Scientist: The target is an HK97 gp10 family phage protein from Pseudonocardia dioxanivorans.

Target sequence: MRYRVTGQAELGRLAGRLREAADGGLQRDVNAELRAAAKPVRRAVQAAVLGASFPDAEPAAGGGGESRGLRAGLARATEIHDLSNGVRFAVDGNKVGIERGHRLAQLTDTETAPRWRHPVRGRRDRKWRTQIGRPWFFVTIRGGRPKFEAGVERGMAKTARRIEG

Starting minibinder: KFLALIYVLFPVYIAIIYFAREVFEDEDVDDEEREEIKKLLEEVEKEAEKIMDNAEKKGKKLSLHPVHPNPDEYEIEFRFQ

Predicted complex (target, then binder):
């Protein structure tokens, strides 16, 4: 398709659209698409932590990998925050609902088997389990890079359409 | 990549060239009108170049940043800059 200018007024309107894109419009269009791409990635992070096994550091009699409350808390606490130049994924330790929630987000997200403890069945019986981490947060977000790259392309295409009028 | 922007801005440059030729060949357009149109053409070219520079610089810097110094949160950022 050919773009055509046939008058002075049309040229002035084109200059206005270009100025808007140059004065932050490109960044805004890309930011919106990055935020949209972040939503399926957040859901993938939540699915990863809910499906994590977190094995016991030593076998308990008749037990294994129980961490349902911790996994639910970590999934609930996983948030997307808007930035002026991108998006941020965060685990809000206060929303995990378990003691040391911020540290549990860090300690659980590893392939190297660090040992960590958390209360079993919340705070009521004060029982603790020593468990091993599994990667769920950083690796999953890194794997979402193609979605963010596609978002940048969609944002640039949106800016291009605005310039065309 | 910023191919979509190139596909729009290249035809814009071509359209500007054809329009300028029309104005300078039209004997009914006086020198004052030609000068005003020349200023608009220069503004369009300037703004188009700013967009391309911005897109190139920011597209090269799309990156993933782990954020480690916040003890109350576990964070990672995707930035376009």
């Amino acid at each position: 398709m050919r773009y055509r200018v046939t008058g002075q007024a049309e040229l002035g309107r084109l200059a206005g659209r270009l100025r808007e894109a140059a004065d932050g419009g490109l960044q805004r269009d890309v930011n919106a698409e990055l935020r949209a791409a972040a939503k399926p990635v957040r859901r993938a992070v939540q699915a990863a932590v809910l499906g994590a096994s977190f094995p016991d550091a030593e076998p308990a009699a008749g037990g294994g990998g129980e961490s349902r409350g911790l996994r639910a808390g970590l999934a609930r606490a996983t948030e997307i925050h808007d930035l002026s130049n991108g998006v941020r994924f965060a685990v809000d330790g206060n929303k995990v609902g378990i003691e040391r929630g911020h540290r549990l987000a860090q300690l659980t997200d590893t392939e190297t088997a660090p040992r960590w403890r958390h209360p079993v069945r919340g705070r009521r019986d004060r029982k603790w389990r020593t468990q091993i981490g599994r990667p769920w947060f950083f690796v999953t977000i890194r794997g979402g890079r193609p979605k963010f790259e596609a978002g940048v392309e969609r944002g640039m295409a949106k800016t291009a359409r605005r310039i065309e009028g | 990549k910023f191919l979509a922007l190139i596909y729009v801005l290249f035809p814009v440059y071509i359209a500007i060239i054809y329009f300028a030729r029309e104005v300078f060949e039209d004997e009914d357009v006086d020198d004052e009108e030609r000068e005003e149109i020349k200023k608009l053409l220069e503004e369009v070219e300037k703004e188009a170049e700013k967009i391309m520079d911005n897109a190139e610089k920011k597209g090269k810097k799309l990156s993933l940043h782990p954020v480690h110094p916040n003890p109350d949160e576990y964070e990672i950022e995707f930035r376009f800059q």

Colleague: All structures and binding effects here are model predictions, so experiments might show something different.

Scientist: What happens when the first step takes binder Glu75 to Ala and Phe78 to Trp?

Colleague: The design is predicted to bind more tightly and becomes the running best. Both positions lie on the binder's second strand. Ala75 gives up a salt bridge to target Arg88 but still touches it. Trp78 keeps the contacts with target Val87, Arg145 and Phe148, reaches Arg142, and hydrogen-bonds to the Ile141 backbone, as a phenylalanine ring cannot. Either mutation could account for the gain.

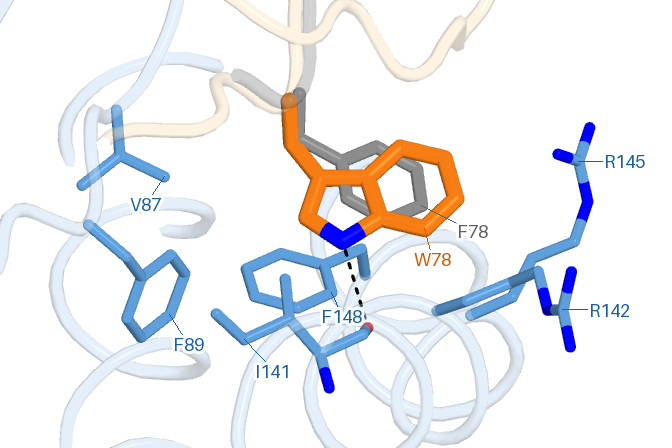
Phe78 to Trp near target Ile141, Arg142, Arg145 and Phe148, with the old side chain gray, the new one orange and target residues blue. Throughout, dashed lines are the polar contacts of just the one model drawn; the discussion ignores those that don't recur across predictions.

Scientist: What about Pro11 to Gly in the binder's first helix, with Ile37 to Glu in its second?

Colleague: Predicted binding is about the same, so neither is kept. Gly11 loses most of proline's contact with target Tyr3, while Glu37 rests against target Gln8 as isoleucine did.

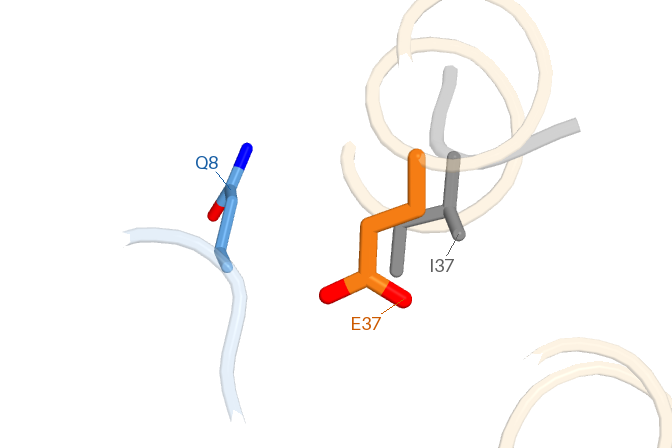
Ile37 to Glu beside target Gln8, with the old binder laid onto the new pose.

Scientist: And binder Ala75 to Val?

Colleague: The modelled complex is about as stable as before, and alanine stays. Valine meets the same target residues, Arg88 and Ala90, so its extra bulk seems to offer little.

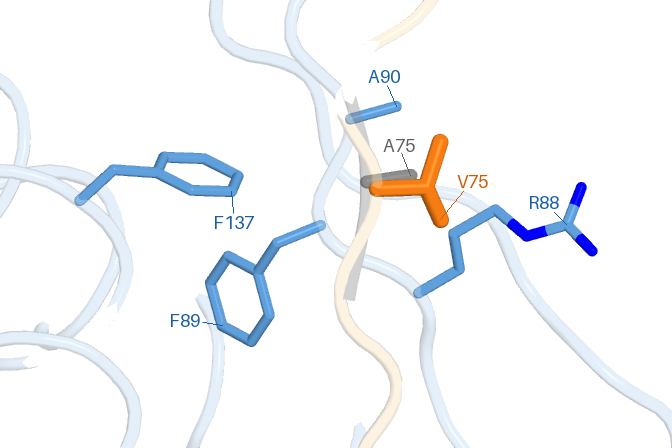
Ala75 to Val beside target Arg88 and Ala90.

Scientist: Just past the binder's second strand, what does Phe80 to Tyr do?

Colleague: It is predicted to stabilize the complex and joins the running best. Phenylalanine lay against target Val30, Val152 and Met156. Tyrosine instead lies against target Asn31, Leu34 and Asn85, with hydrogen bonds to Asn31 and the Ser84 backbone. This mutation stands alone, and the likely explanation is that its hydroxyl finds polar partners while the ring stays packed.

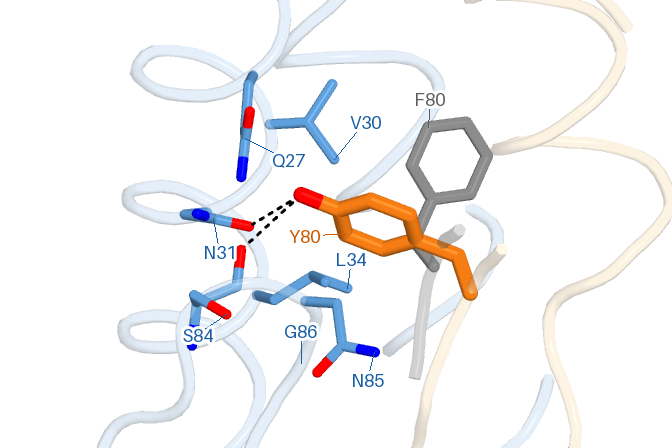
Phe80 to Tyr among target Val30, Asn31, Leu34, Ser84 and Asn85.

Scientist: How do binder Phe19 to His and Ile51 to Leu fare?

Colleague: They leave predicted binding essentially unchanged and are dropped. In the first helix, His19 only grazes target Gly7 and Leu11, where phenylalanine packed. In the second, Leu51 trades target Leu18 for Leu26 while keeping Ala21 and Ala22.

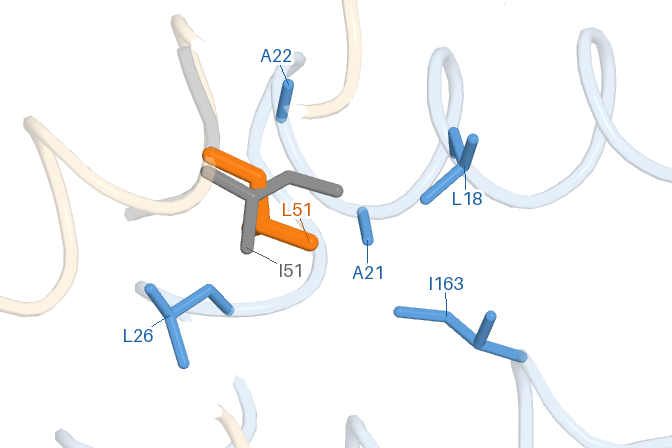
Ile51 to Leu near target Leu18, Ala21, Ala22 and Leu26.

Scientist: What about Lys58 to Ile in the binder's second helix and Asp72 to Lys in a loop?

Colleague: This pair is predicted to bind more tightly, and both carry forward. Ile58 keeps target Leu26 and Val30, leaves Gln27, and adds Val152 and Met156. That hydrophobic patch plausibly suits isoleucine better than a charged lysine. Lys72 keeps the backbone hydrogen bond to target Gly93 but loses contact with Asn94. The step doesn't separate their contributions.

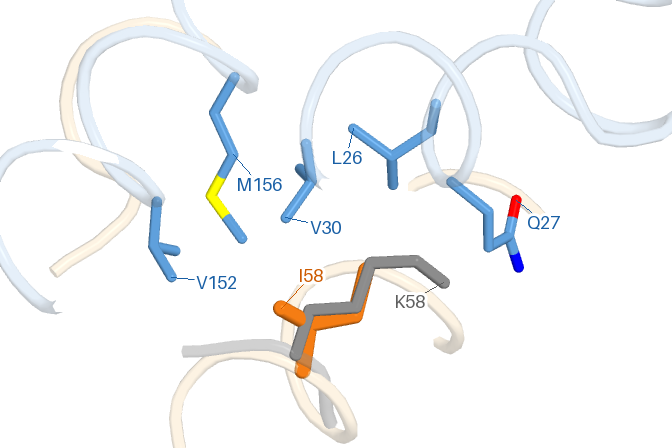
Lys58 to Ile among target Leu26, Val30, Val152 and Met156.

Scientist: And Val12 to Ile with Leu40 to Phe, one in each binder helix?

Colleague: There is no real change in predicted binding, so the running best stands. Ile12 touches target Leu14 as valine did. Phe40 adds target Ala15 to Leu11 and Gly12, but binder Leu41 and Val44 lose contacts on that same surface, perhaps cancelling any benefit.

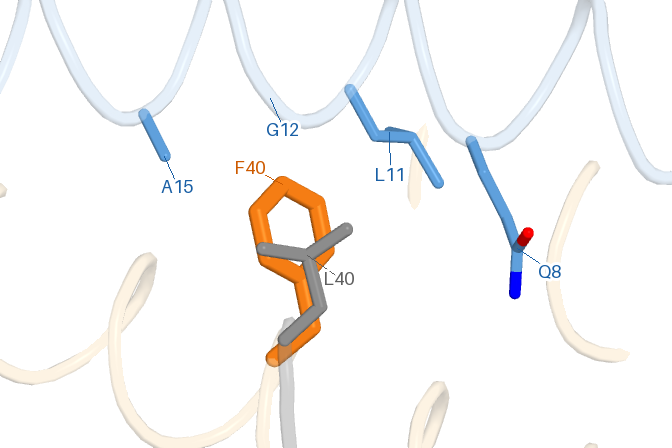
Leu40 to Phe beside target Leu11, Gly12 and Ala15.

Scientist: What comes of binder Phe2 to Tyr and Ile51 to Trp?

Colleague: Together they are predicted to destabilize the complex, and neither stays. Tyr2 loses phenylalanine's contact with target Met156. Trp51 leaves target Leu18 and reaches Leu26, Thr159 and Ile163, while the binder's first helix loses contacts nearby. The large ring may crowd that helix, though Tyr2 could also be responsible.

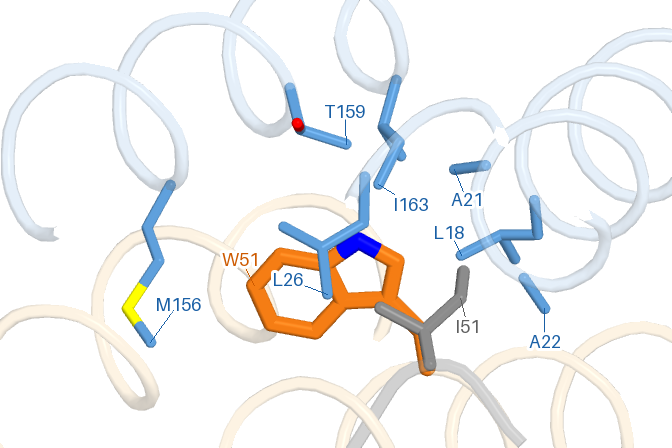
Ile51 to Trp among target Leu18, Leu26, Thr159 and Ile163.

Scientist: Suppose the binder's first helix takes Phe2 to Met and Phe19 to Asn.

Colleague: Predicted binding holds level, and the running best is unchanged. Met2 only brushes target Glu153 and Met156, and Asn19 has no lasting contact where the ring met target Gly7 and Leu11. Neither phenylalanine appears essential in this design.

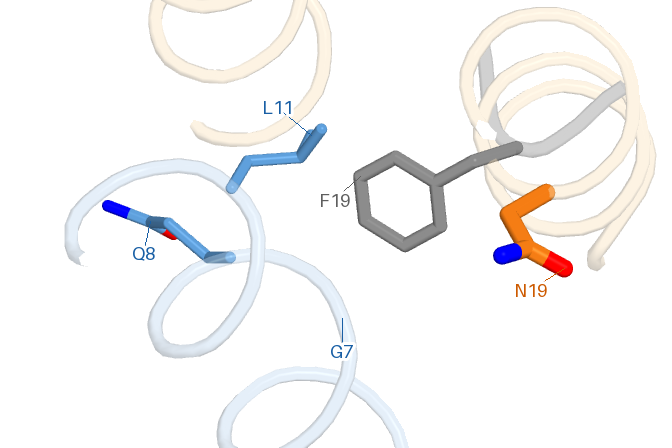
Phe19 to Asn near target Gly7, Gln8 and Leu11.

Scientist: What does reverting binder Trp78 to Phe do?

Colleague: It makes little difference to predicted binding, so tryptophan remains. Phenylalanine loses the hydrogen bond to target Ile141 and the contact with Arg142, but keeps Val87, Arg145 and Phe148. Either ring seems sufficient here, which cautions against crediting the first step to that hydrogen bond.

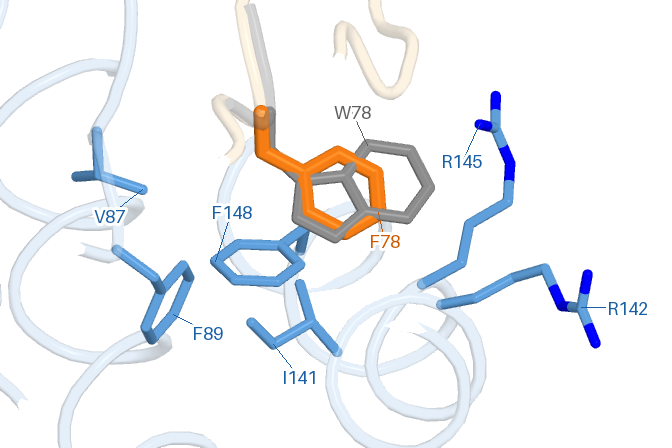
Trp78 to Phe near target Ile141, Arg142, Arg145 and Phe148.

Scientist: How about Leu5 to Tyr and Leu41 to Met in the binder's helices?

Colleague: The result is predicted to bind more tightly and becomes the running best. Yet Tyr5 only grazes target Met156, where leucine packed against Leu26, Met156, Thr159 and Ala160, and Met41 loosens the contact with target Leu11. The first helix appears to shift, with binder Ala4 moving from target Ala157 to Glu153, and binder Val8 from target Ala160 to Met156 and Ala157. The mutated residues' own contacts don't explain the gain.

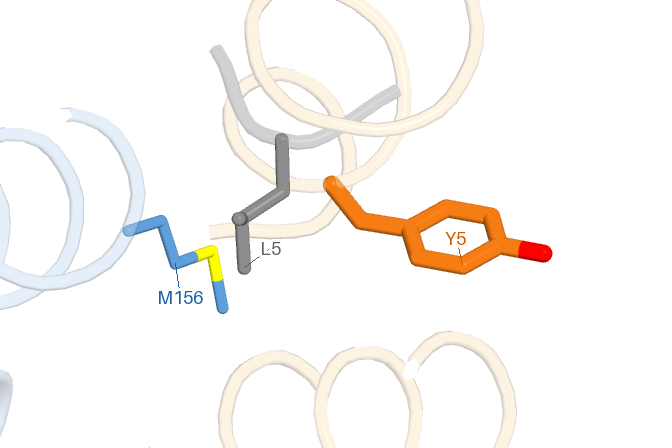
Leu5 to Tyr near target Met156, with the old binder laid onto the new pose.

Scientist: Along that binder helix, what about Val8 to Leu and Val12 to Ile?

Colleague: That design is predicted to bind more weakly and is set aside. Leu8 exchanges target Met156 and Ala157 for Glu153, while Ile12 adds target Ala160 to Glu164. Binder Leu9 and Ile16 also lose contacts, so the larger side chains may disturb the helix's fit. Ile12 was tolerated earlier, but it faced a different target residue then, so either mutation could be at fault.

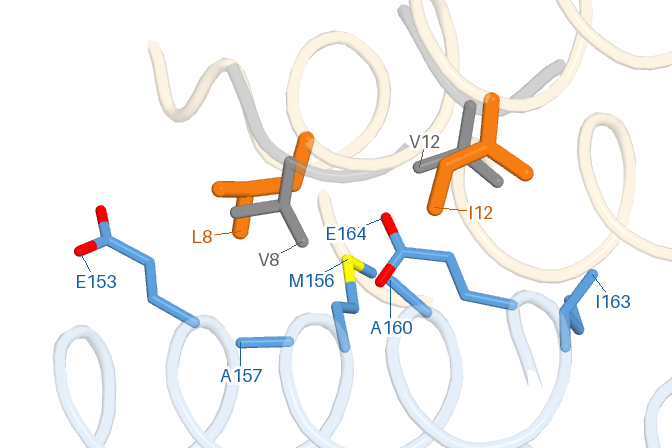
Val8 to Leu and Val12 to Ile along target Glu153, Met156, Ala157, Ala160 and Glu164.

Scientist: And Asp26 to Trp with Asp28 to Lys, in the loop between the binder's helices?

Colleague: They are predicted to destabilize the complex greatly, so both aspartates stay. Asp28 lay against target Arg4, and Asp26 grazed Tyr3 and Arg4. Trp26 finds no steady partner, and Lys28 scarcely reaches target Met1. An acidic loop probably suits the positive Arg4, which lysine would repel, although no salt bridge is modelled there.

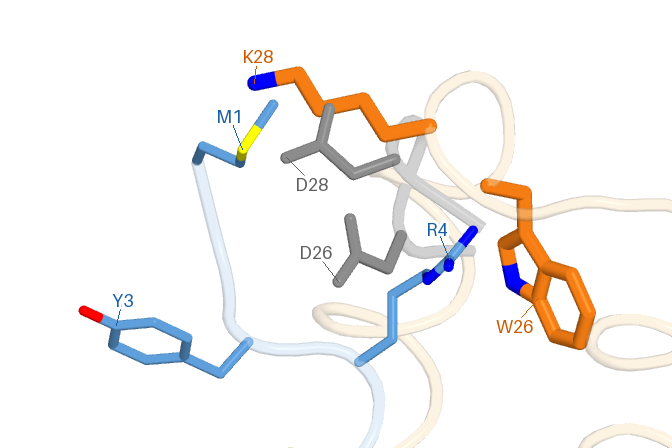
Asp26 to Trp and Asp28 to Lys near target Met1, Tyr3 and Arg4.

Scientist: What follows from binder Tyr5 to Leu and Ile76 to Ala?

Colleague: This version is predicted to bind more weakly, and the running best stands. On the second strand, Ala76 keeps the backbone hydrogen bond to target Phe89 and touches Phe138, but no longer reaches Phe137 or Ile141, probably leaving hydrophobic space unfilled. Leu5 regains target Met156, Thr159 and Ala160, but it also undoes part of a favorable step, so the loss can't be pinned on alanine alone.

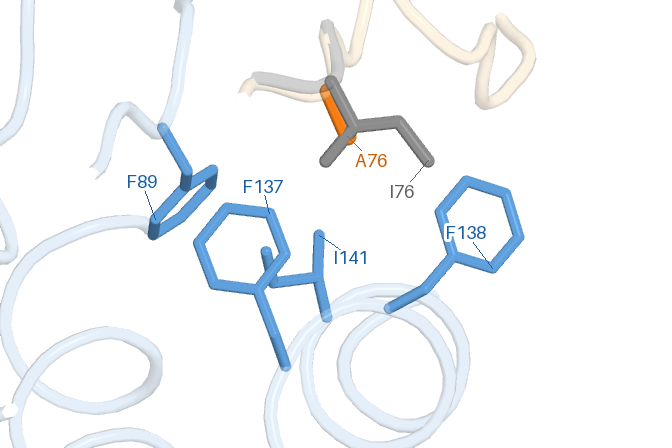
Ile76 to Ala among target Phe89, Phe137, Phe138 and Ile141.

Scientist: In the binder's second helix, what do Glu43 to Leu and Glu47 to Val do?

Colleague: With them the design is predicted to bind far more weakly, and both are discarded. Glu43 touched target Ala15 and formed a salt bridge with Arg19, which leucine hardly reaches. Val47 keeps target Leu18 but loses Arg19. Removing the negative charges around that arginine is a likely cause, though the first helix loses contacts too.

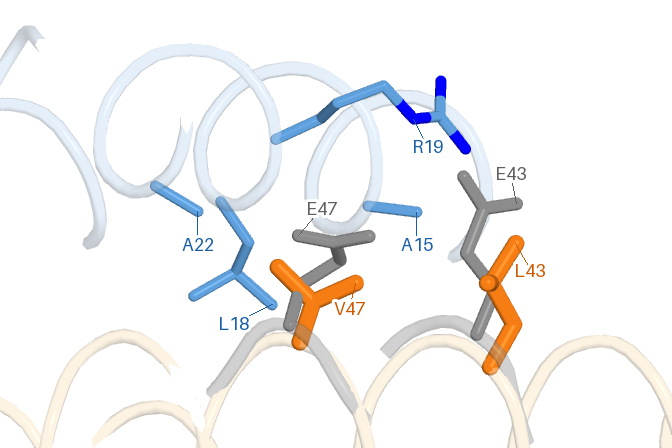
Glu43 to Leu and Glu47 to Val beside target Ala15, Leu18 and Arg19.

Scientist: And binder Lys1 to Arg with Glu33 to Gln?

Colleague: Predicted binding is much the same, so neither is adopted. Arg1, like the lysine, has no steady contact with the target. In the second helix, Gln33 gains a hydrogen bond to target Gln8 where glutamate had no regular partner, with no evident benefit.

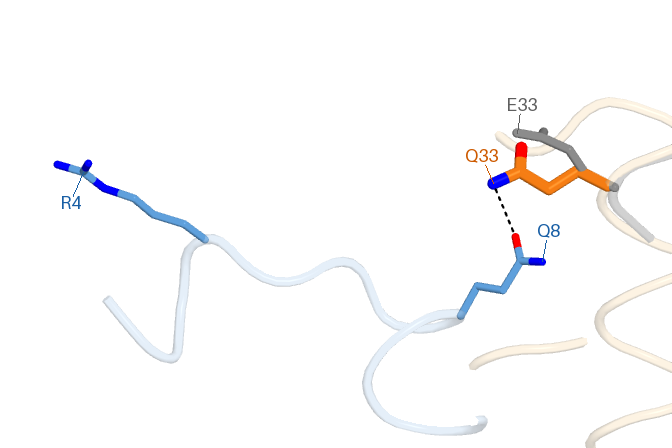
Glu33 to Gln near target Arg4 and Gln8.

Scientist: Which design is best overall?

Colleague: The one carrying Leu5 to Tyr, Leu41 to Met, Lys58 to Ile, Asp72 to Lys, Glu75 to Ala, Phe78 to Trp and Phe80 to Tyr. It is predicted to bind far more tightly than the start, with a confidently modelled interface.

Its sequence: KFLAYIYVLFPVYIAIIYFAREVFEDEDVDDEEREEIKKLMEEVEKEAEKIMDNAEKIGKKLSLHPVHPNPKEYAIEWRYQ

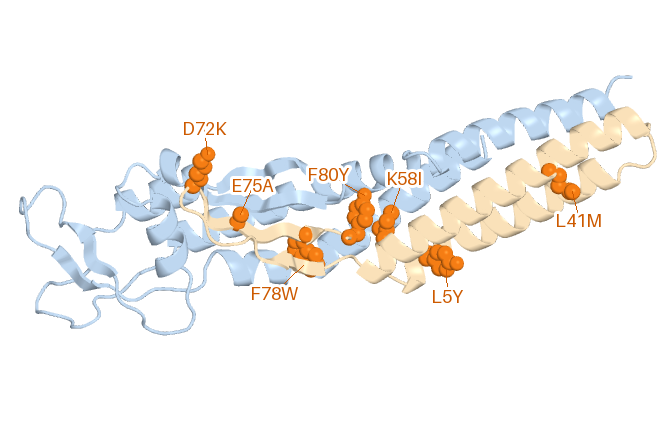
The final complex, with the target pale blue, the binder pale orange and side chains that differ from the start as orange spheres.

Scientist: So what does this target want from a binder?

Colleague: The predictions favor a binder strand whose backbone pairs with target Val87, Phe89 and Val91. Along it, binder Tyr74 hydrogen-bonds to target Asp109, binder Ile76 covers target Phe137, Phe138 and Ile141, and either Trp or Phe serves at 78. Alanine suffices at 75. The clearest single preference is binder Tyr80, with its polar links to target Asn31 and Ser84.

On the binder's helices, they favor modest hydrophobic side chains, as in Val8, Val12, Ile51 and Ile58. They also favor acids near the target's arginines: binder Glu43 and Glu47 by Arg19, and binder Asp26 and Asp28 by Arg4. These preferences come from paired mutations, so individual roles are less certain. Above all, the predictions argue against replacing those acidic pairs. They also suggest avoiding a smaller side chain at 76, larger ones at both 8 and 12, and Trp51 combined with Tyr2.